# Minibinder mutations against intraflagellar transport protein 25 homolog

The target was intraflagellar transport protein 25 homolog from Thripinae.

Target sequence: MLNETDMQDLALASHGCRISFSSCGHEDIASSQNIIDGSRSTFWTTTGLYPHSFIISFPKPINLSTITVRSYCVKNMLIEACSGNLSTGFVELKTLDMQLTDLHHQVSKVNLDSTTAHHLRFTIKDGFQEFCAIYKVEVFGTQLQHHL

Starting binder sequence: RVTVEFSDADDDDDEVPRSKTVRRLVGNNIVTLGIFLHKTPDDVILLVKLRYRDGSVEDALYTVNGEEIRFTVGNVRFRVTLDDDGDVTLEELD

Modelled complex:
């Protein structure tokens, strides 16, 4: 068992994490890369019709502890994990039913136990408005080392 | 013509974008406009997203520290303006 003091946010581009898929918002000021840039003042905005999704891919498989989603006007979100090297075979971790706040800014925390992921897929199934946003996803846990 | 009213959070603690969704009938199409105002410590960002009924979209229109965005849908010209009081308006132009 790894020590809790080794836990850190693993969903950062500076740590080799990447957005390996996003359904929209690739090349503007509201790029999907903003989800993992470590800034809470940047954001990815959705376009088109629901649903919208993105995949966060880690450089190595991780053991998940906590996922925090910072969002705007999101109503329903599905979080899925894939533990293999290829981003296929996702299984459901959690469905979030988010509430609309006074400023429409939402913080949703998911606590997990004994969950391994190489990739995480986030699917916004519906929102409170036609357009919603993700400011940041924070993923706390520890990296795992696996021999092929 | 619509005035887009945002709750003004002139608070230094957390800067949260404000948005409003506006629908307009242009010819036989419904156009959904997402108008975002985002204030950071360094910049004021005005952003407009457009979505058509069929789900097709256009690139986001934005300005950094600017006062207006102009665009056209079909034969209708639009202007989104940010004034000195922080009010955002959407207008159809002639």
């Amino acid at each position: 068992m790894l020590n809790e003091t080794d836990m850190q946010d693993l969903a950062l581009a500076s740590h080799g994490c990447r957005i390996s898929f996003s359904s929209c918002g690739h090349e503007d000021i509201a790029s999907s890369q903003n989800i993992i840039d470590g800034s809470r003042s940047t954001f990815w905005t959705t376009t088109g019709l629901y649903p919208h999704s993105f995949i966060i891919s880690f450089p190595k498989p991780i053991n998940l502890s906590t996922i925090t989603v910072r969002s705007y006007c999101v109503k329903n979100m599905l979080i899925e994990a894939c533990s293999g090297n290829l981003s296929t075979g996702f299984v459901e971790l959690k469905t979030l039913d988010m509430q609309l706040t006074d400023l429409h800014h939402q913080v949703s925390k998911v606590n997990l136990d004994s969950t391994t992921a190489h990739h995480l897929r986030f699917t916004i199934k519906d929102g409170f408005q036609e357009f919603c946003a993700i400011y940041k996803v924070e993923v706390f846990g520890t990296q795992l080392q696996h021999h092929l | 013509r619509v005035t887009v009213e945002f709750s003004d959070a002139d608070d230094d603690d957390d800067e949260v974008p404000r948005s409003k969704t506006v629908r307009r009938l242009v010819g036989n199409n419904i156009v959904t406009l997402g108008i975002f105002l985002h204030k950071t410590p360094d910049d004021v960002i005005l952003l407009v997203k457009l979505r058509y009924r069929d789900g097709s979209v256009e690139d986001a229109l934005y300005t950094v520290n600017g006062e207006e965005i102009r665009f056209t849908v079909g034969n209708v010209r639009f202007r989104v303006t940010l004034d000195d009081d922080g009010d955002v308006t959407l207008e159809e132009l002639d």

All structures and binding outcomes described here were predicted by computation, not measured.

## 1. L47S+L50Y+R51Q

The starting binder served as the first template. In its fourth strand, Leu47 lay against target Ile29 and Leu50 grazed target Phe131, while Arg51 contacted target Gly48 and Phe131 and formed a salt bridge with Glu130.

The variant's predicted grip on the target was looser than before, and it could not be placed with confidence. Losing a hydrophobic contact and a charge pair may have contributed, but the three mutations were not separated.

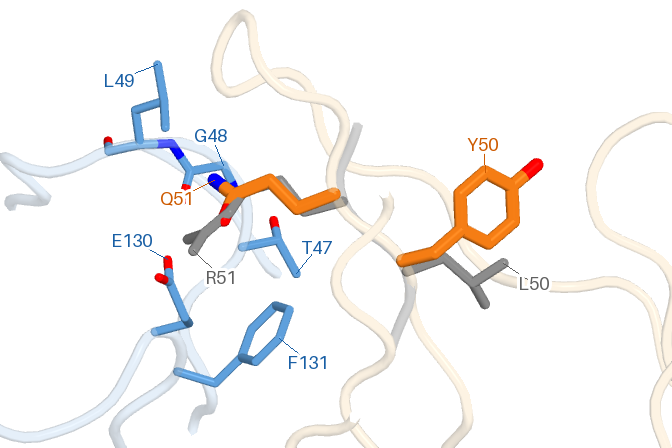
R51Q and L50Y laid onto the template's pose, with old side chains gray, new ones orange, and target Thr47, Gly48, Leu49, Glu130 and Phe131 blue. The close-ups each come from a single predicted structure, whose polar contacts are dashed; the text goes by what most predictions agree on, which may be fewer bonds.

## 2. V16P

Binder Val16, in a loop, rested against target His105. With V16P, predicted affinity increased greatly, and the variant became the template.

Pro16 had no lasting target contact, but the binder shifted. Its Phe36 exchanged target Thr45 for Tyr72, and its Leu47 reached target His26 and Phe131. Binder Thr32 left target Phe131, and binder Lys49 lost its hydrogen bond to target Thr45. Proline restricts the backbone, so the benefit may have come through loop shape.

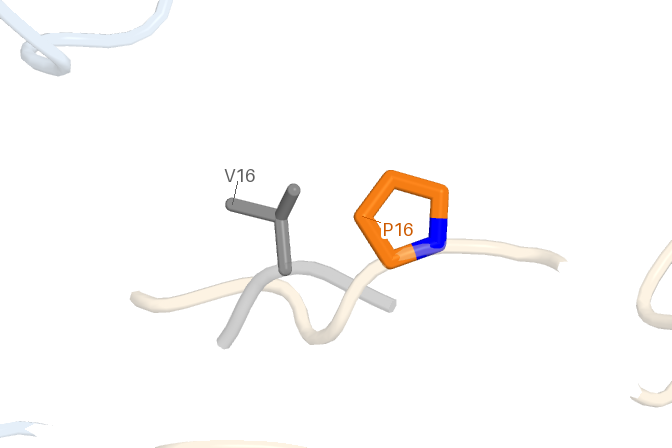
V16P, with the old binder laid onto the new pose and no target residue close enough to draw.

## 3. S19N+I45L+V48A

Binder Ser19, in the second strand, hydrogen-bonded to target Tyr72 and Tyr135. In the fourth strand, Ile45 contacted target Ile29 and Phe43, and Val48 brushed target Phe131. What these mutations produced was weaker predicted binding.

Asn19 lay against target Gln129 without either hydrogen bond, Leu45 kept only Ile29, and Ala48 remained marginal. The pose moved, bringing the binder's N-terminus to target Lys94, Leu112 and Asp113, which apparently did not make up for the losses.

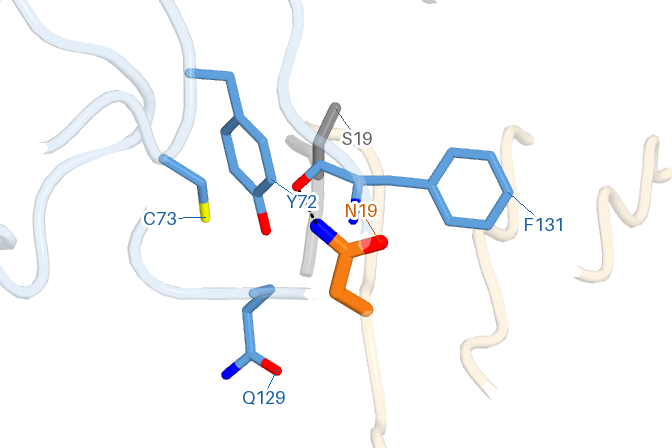
S19N near target Tyr72, Cys73, Gln129 and Phe131, with the old binder laid onto the new pose.

## 4. P16V+I69E

Neither the binder's loop residue Pro16 nor its sixth-strand Ile69 touched the target consistently. Under P16V+I69E, the modelled interface became weaker.

Val16 only skimmed target Tyr72, Leu103, His104 and His105, and Glu69 stayed off the interface. Losing proline's backbone restraint would fit trial 2, although I69E could also have played a part.

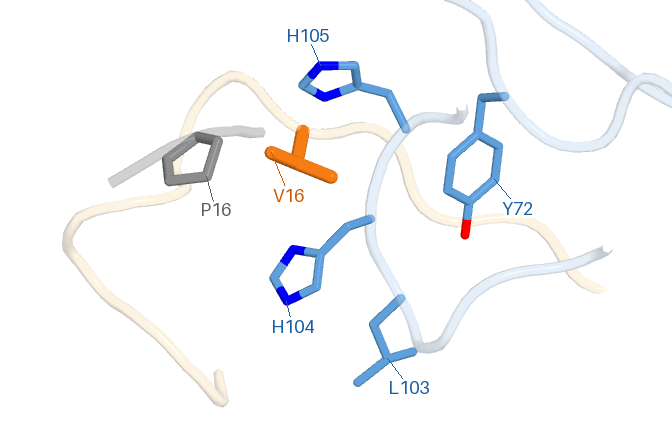
P16V near target Tyr72, Leu103, His104 and His105, with the old binder laid onto the new pose.

## 5. F36Y+T63V

Binder Phe36, in the third strand, sat among target Phe43, Tyr72 and Phe131, while fifth-strand Thr63 grazed target Ile29. This variant's computed grip was far looser than the template's.

No reliable pose emerged. An added hydroxyl may have been hard to accommodate among those aromatic rings, but F36Y was not tried alone.

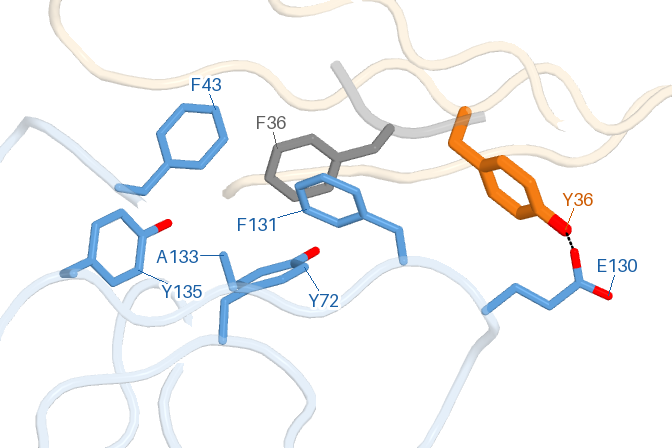
F36Y with target Phe43, Tyr72, Glu130, Phe131, Ala133 and Tyr135.

## 6. L47Y+L50Q

Binder Leu47 contacted target His26 and Phe131, whereas binder Leu50 had no regular partner on the target. With L47Y+L50Q, expected affinity fell sharply.

Tyr47 kept both contacts and added target Ala30 and Thr45, and Gln50 remained out of contact. These broader contacts did not explain the loss.

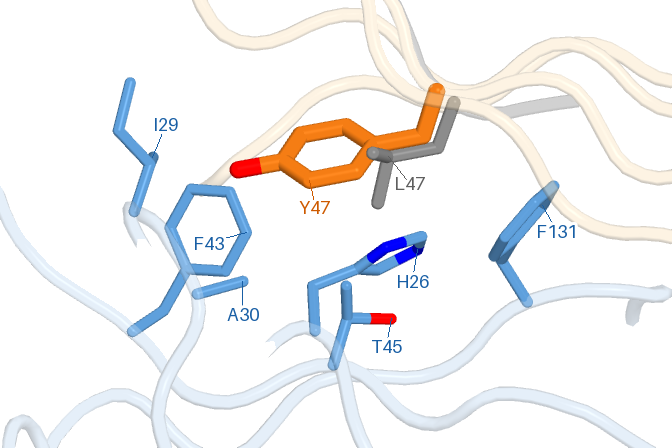
L47Y with target His26, Ile29, Ala30, Phe43, Thr45 and Phe131.

## 7. L47Y

Binder Leu47, lying against target His26 and Phe131, was now mutated alone. What L47Y produced was much weaker predicted binding.

The variant had no dependable pose. Tyrosine was thus enough to harm this template without L50Q, perhaps because its ring was too bulky for the surrounding side chains.

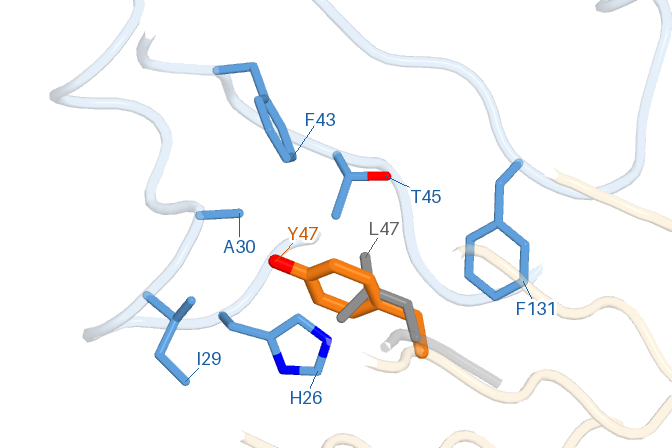
L47Y alone, with target His26, Ile29, Ala30, Phe43, Thr45 and Phe131.

## 8. I45V

Binder Ile45 spanned target Ile29 and Phe43 from the fourth strand. Under I45V, the predicted interface became weaker.

Valine, one carbon smaller, reached only Ile29. Leucine had lost the same Phe43 contact in trial 3, suggesting that both the length and the branching of isoleucine suited this hydrophobic spot.

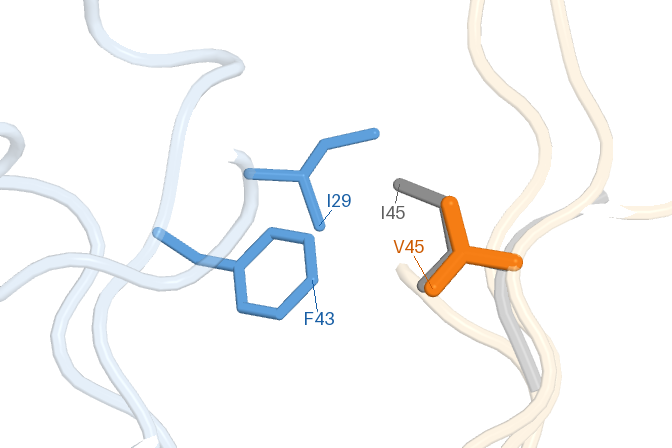
I45V with target Ile29 and Phe43.

## 9. T32V+R51K+L61F

Binder Thr32, in the third strand, touched target Glu130. Binder Arg51 formed a salt bridge with that glutamate and contacted target Leu49, and fifth-strand Leu61 met target His26 and Ile29. The variant's modelled grip was looser than before.

Val32 and Lys51 made no sustained contacts, and Phe61 retained only Ile29. The binder shifted, its N-terminus meeting target Lys94, Asn111 and Leu112. Lysine may have lacked the reach to replace arginine, though any of the mutations could have caused the decline.

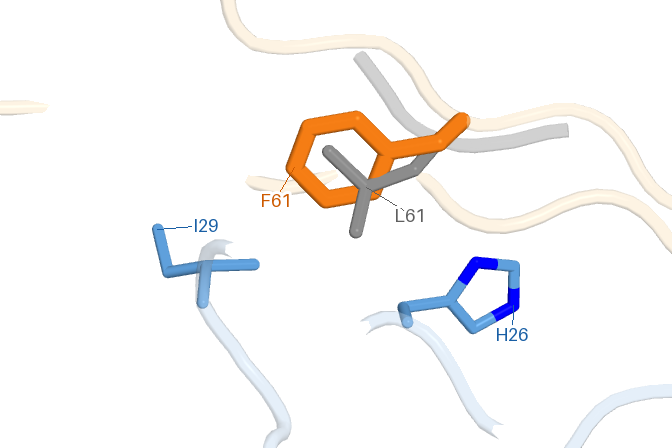
L61F with target His26 and Ile29.

## 10. T63D

Binder Thr63 made only glancing contact with target Ile29. With T63D, predicted affinity decreased.

Asp63 held no steady contact, and the pose moved. A charge near a hydrophobic residue may have been unfavorable, and aspartate generally suits strands less well than threonine.

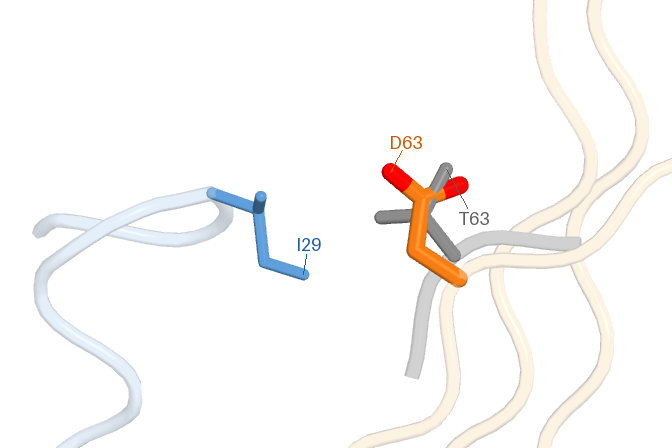
T63D with target Ile29.

## 11. K20R

Binder Lys20, in the second strand, lightly touched target Tyr72. What K20R produced was weaker computed binding.

Arg20 kept the positive charge and made a hydrogen bond through its backbone to Tyr72, so the contacts offered no clear reason for the result.

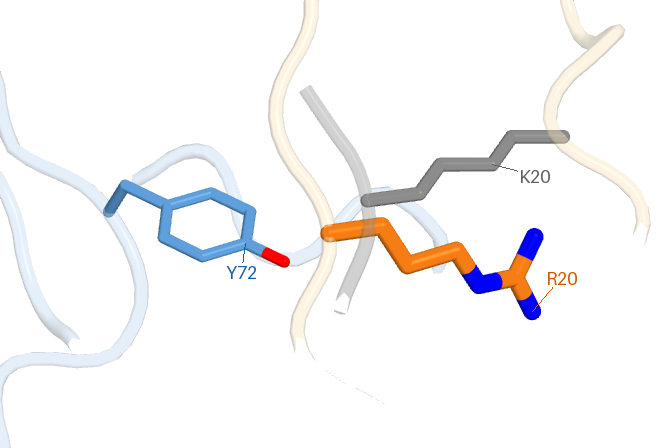
K20R with target Tyr72.

## 12. R23H+K49G

The binder's loop residue Arg23 grazed target Glu130. Its fourth-strand Lys49 hydrogen-bonded to the backbone of target Thr46 and Gly48 and lay along Glu130 and Phe131. Under R23H+K49G, the modelled interface became far weaker.

His23 stayed marginal, and Gly49 merely brushed target Thr47 and Phe131. The pose shifted, adding contacts around binder Pro16, Pro17 and Ser19 but pulling binder Phe36 off target Phe43 and Tyr72, and binder Leu47 off target His26. K49G seemed the likelier cause, since glycine removed the hydrogen-bonding side chain and tends to destabilize strands, but it was not isolated.

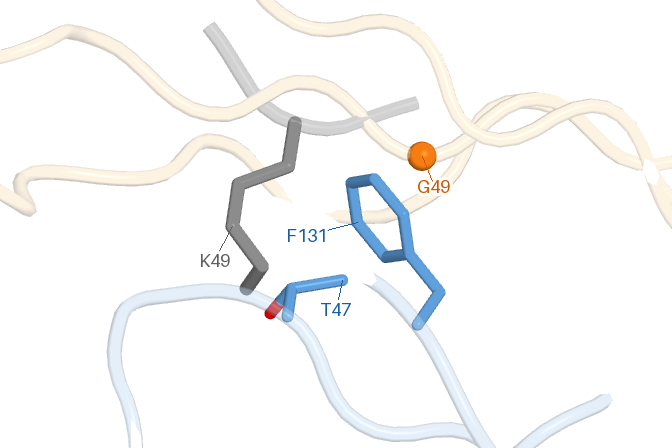
K49G near target Thr47 and Phe131, with the old binder laid onto the new pose.

## 13. F36L+L47Y+I69E

Binder Phe36 contacted target Phe43, Tyr72 and Phe131, binder Leu47 met target His26 and Phe131, and binder Ile69 lay off the interface. The variant's predicted grip was far tighter than before, and it became the template.

Leu36 kept Phe43 and Phe131, Tyr47 covered target His26, Ala30, Thr45 and Phe131, and binder Pro17 gained target Phe43. Glu69 had no persistent contact. Because L47Y alone had been harmful, its effect evidently depended on the accompanying mutations. The smaller Leu36 may have made room for the tyrosine, although a contribution from I69E was not excluded.

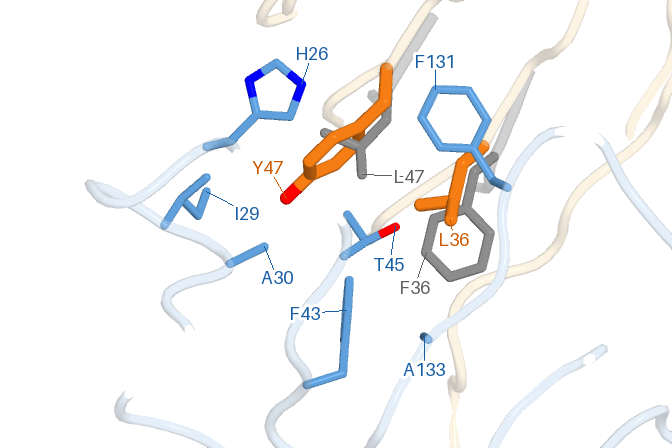
L47Y and F36L with target His26, Ile29, Ala30, Phe43, Thr45, Phe131 and Ala133.

## 14. P16V

In the new template, Pro16 skimmed target His105 and Tyr135. With P16V, expected affinity stayed about the same, and proline was retained.

Val16 grazed target His104 and Tyr135, and binder Tyr47 picked up target Phe43. Proline's earlier advantage had disappeared, possibly because the repacked interface depended less on a restrained loop.

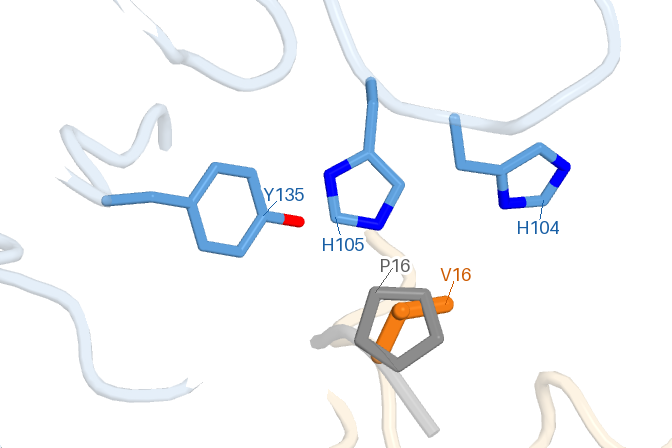
P16V with target His104, His105 and Tyr135.

## 15. L50Q

Binder Leu50 sat between two contact residues of the fourth strand but did not engage the target itself. What L50Q produced was essentially unaltered predicted binding, and the mutation was not kept.

Gln50 also stayed out of contact, which probably explained the tolerance. Neighboring Lys49 gained target Thr47 and traded its packing against target Glu130 for a hydrogen bond to that residue's backbone.

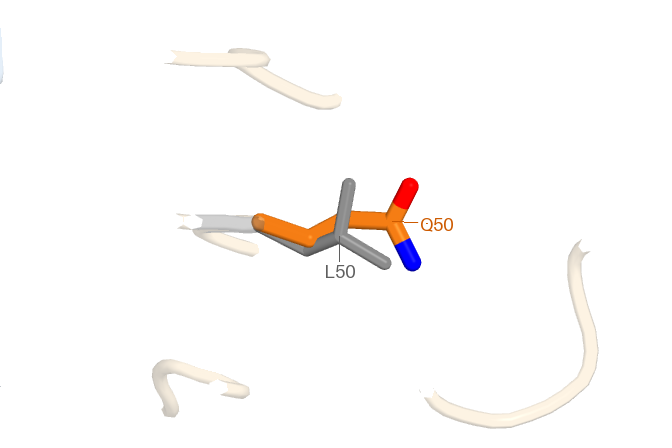
L50Q, with no target residue close enough to draw.

## 16. P16K+V48F

Binder Pro16 lightly touched target His105 and Tyr135, and binder Val48 just reached target Phe131. Under P16K+V48F, the computed interface became stronger, and the variant became the template.

Lys16 settled against His105 and Tyr135, while Phe48 remained peripheral. Binder Lys49 rearranged as in trial 15, and binder Val57 lost target Gly48. Lysine's long side chain may have suited the two rings, but Phe48 could have helped indirectly, so neither mutation could be credited alone.

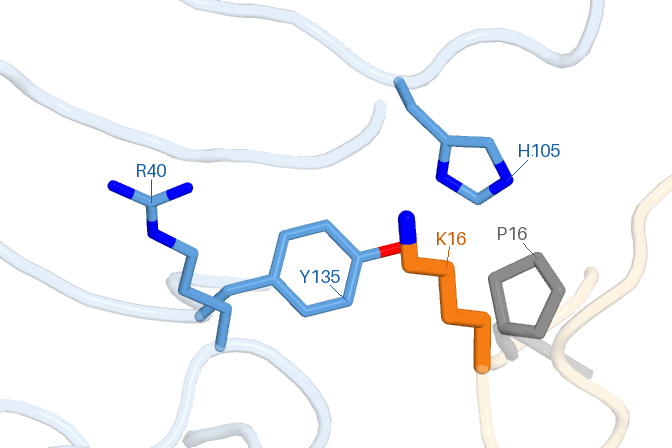
P16K with target Arg40, His105 and Tyr135.

## 17. D59Q

Binder Asp59, in the fifth strand, contacted target Thr47 and hydrogen-bonded to the backbone of target Gly48. The D59Q variant's predicted grip was looser than before.

Gln59 kept the Thr47 contact but lost the hydrogen bond. The short carboxylate was probably better placed to meet the backbone than the longer, neutral amide.

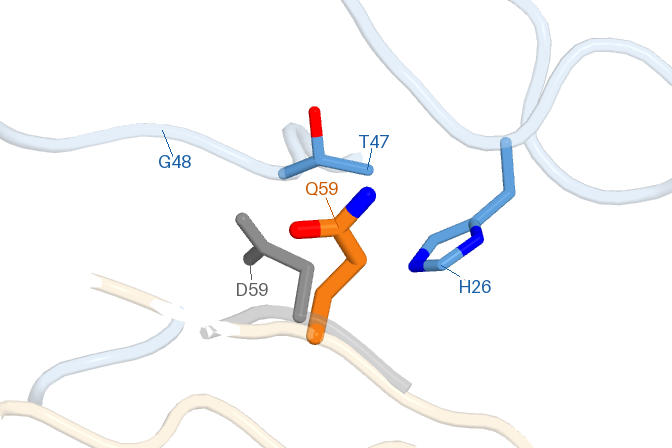
D59Q with target His26, Thr47 and Gly48.

## Final design and what the predictions favored

The best design came from trial 16. It carried V16K+F36L+L47Y+V48F+I69E relative to the start and was predicted to bind far better, with a confidently modelled interface.

Final binder sequence: RVTVEFSDADDDDDEKPRSKTVRRLVGNNIVTLGILLHKTPDDVILYFKLRYRDGSVEDALYTVNGEEERFTVGNVRFRVTLDDDGDVTLEELD

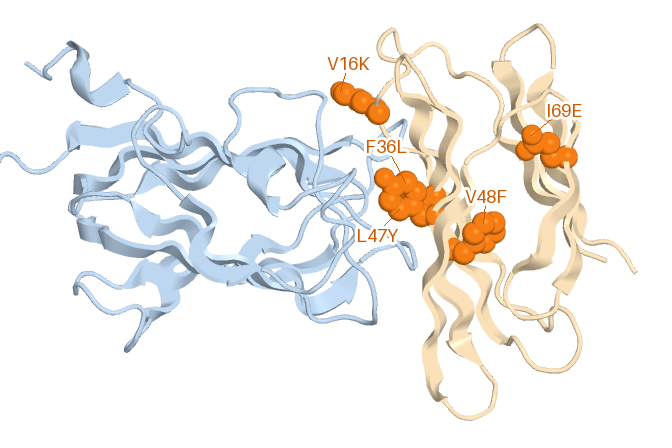
The final complex, with the target pale blue, the binder pale orange, and side chains that differ from the start as orange spheres.

The predictions favored a closely fitted hydrophobic face over target His26, Ile29, Phe43 and Phe131, supplied by binder Leu36, Ile45, Tyr47 and Leu61. Tyrosine at 47 was favored only alongside F36L and I69E, suggesting that side-chain sizes at 36 and 47 were best chosen together.

Around that face, the favored design made polar contacts. Binder Lys49 and Asp59 hydrogen-bonded to backbone in the target's Thr46 to Gly48 loop, binder Arg51 paired with target Glu130, and binder Ser19 and Thr21 bonded to target Tyr72 and Gln129, respectively. In the binder's loop, Lys16 and Pro17 lay against target Tyr135, though the preference at position 16 varied with the template.

The predictions disfavored variants that removed these polar side chains, shortened or rebranched Ile45, placed aspartate at 63, or combined Tyr47 with Phe36. Even the conservative K20R lowered predicted affinity, and extra contacts alone were no assurance of a better design.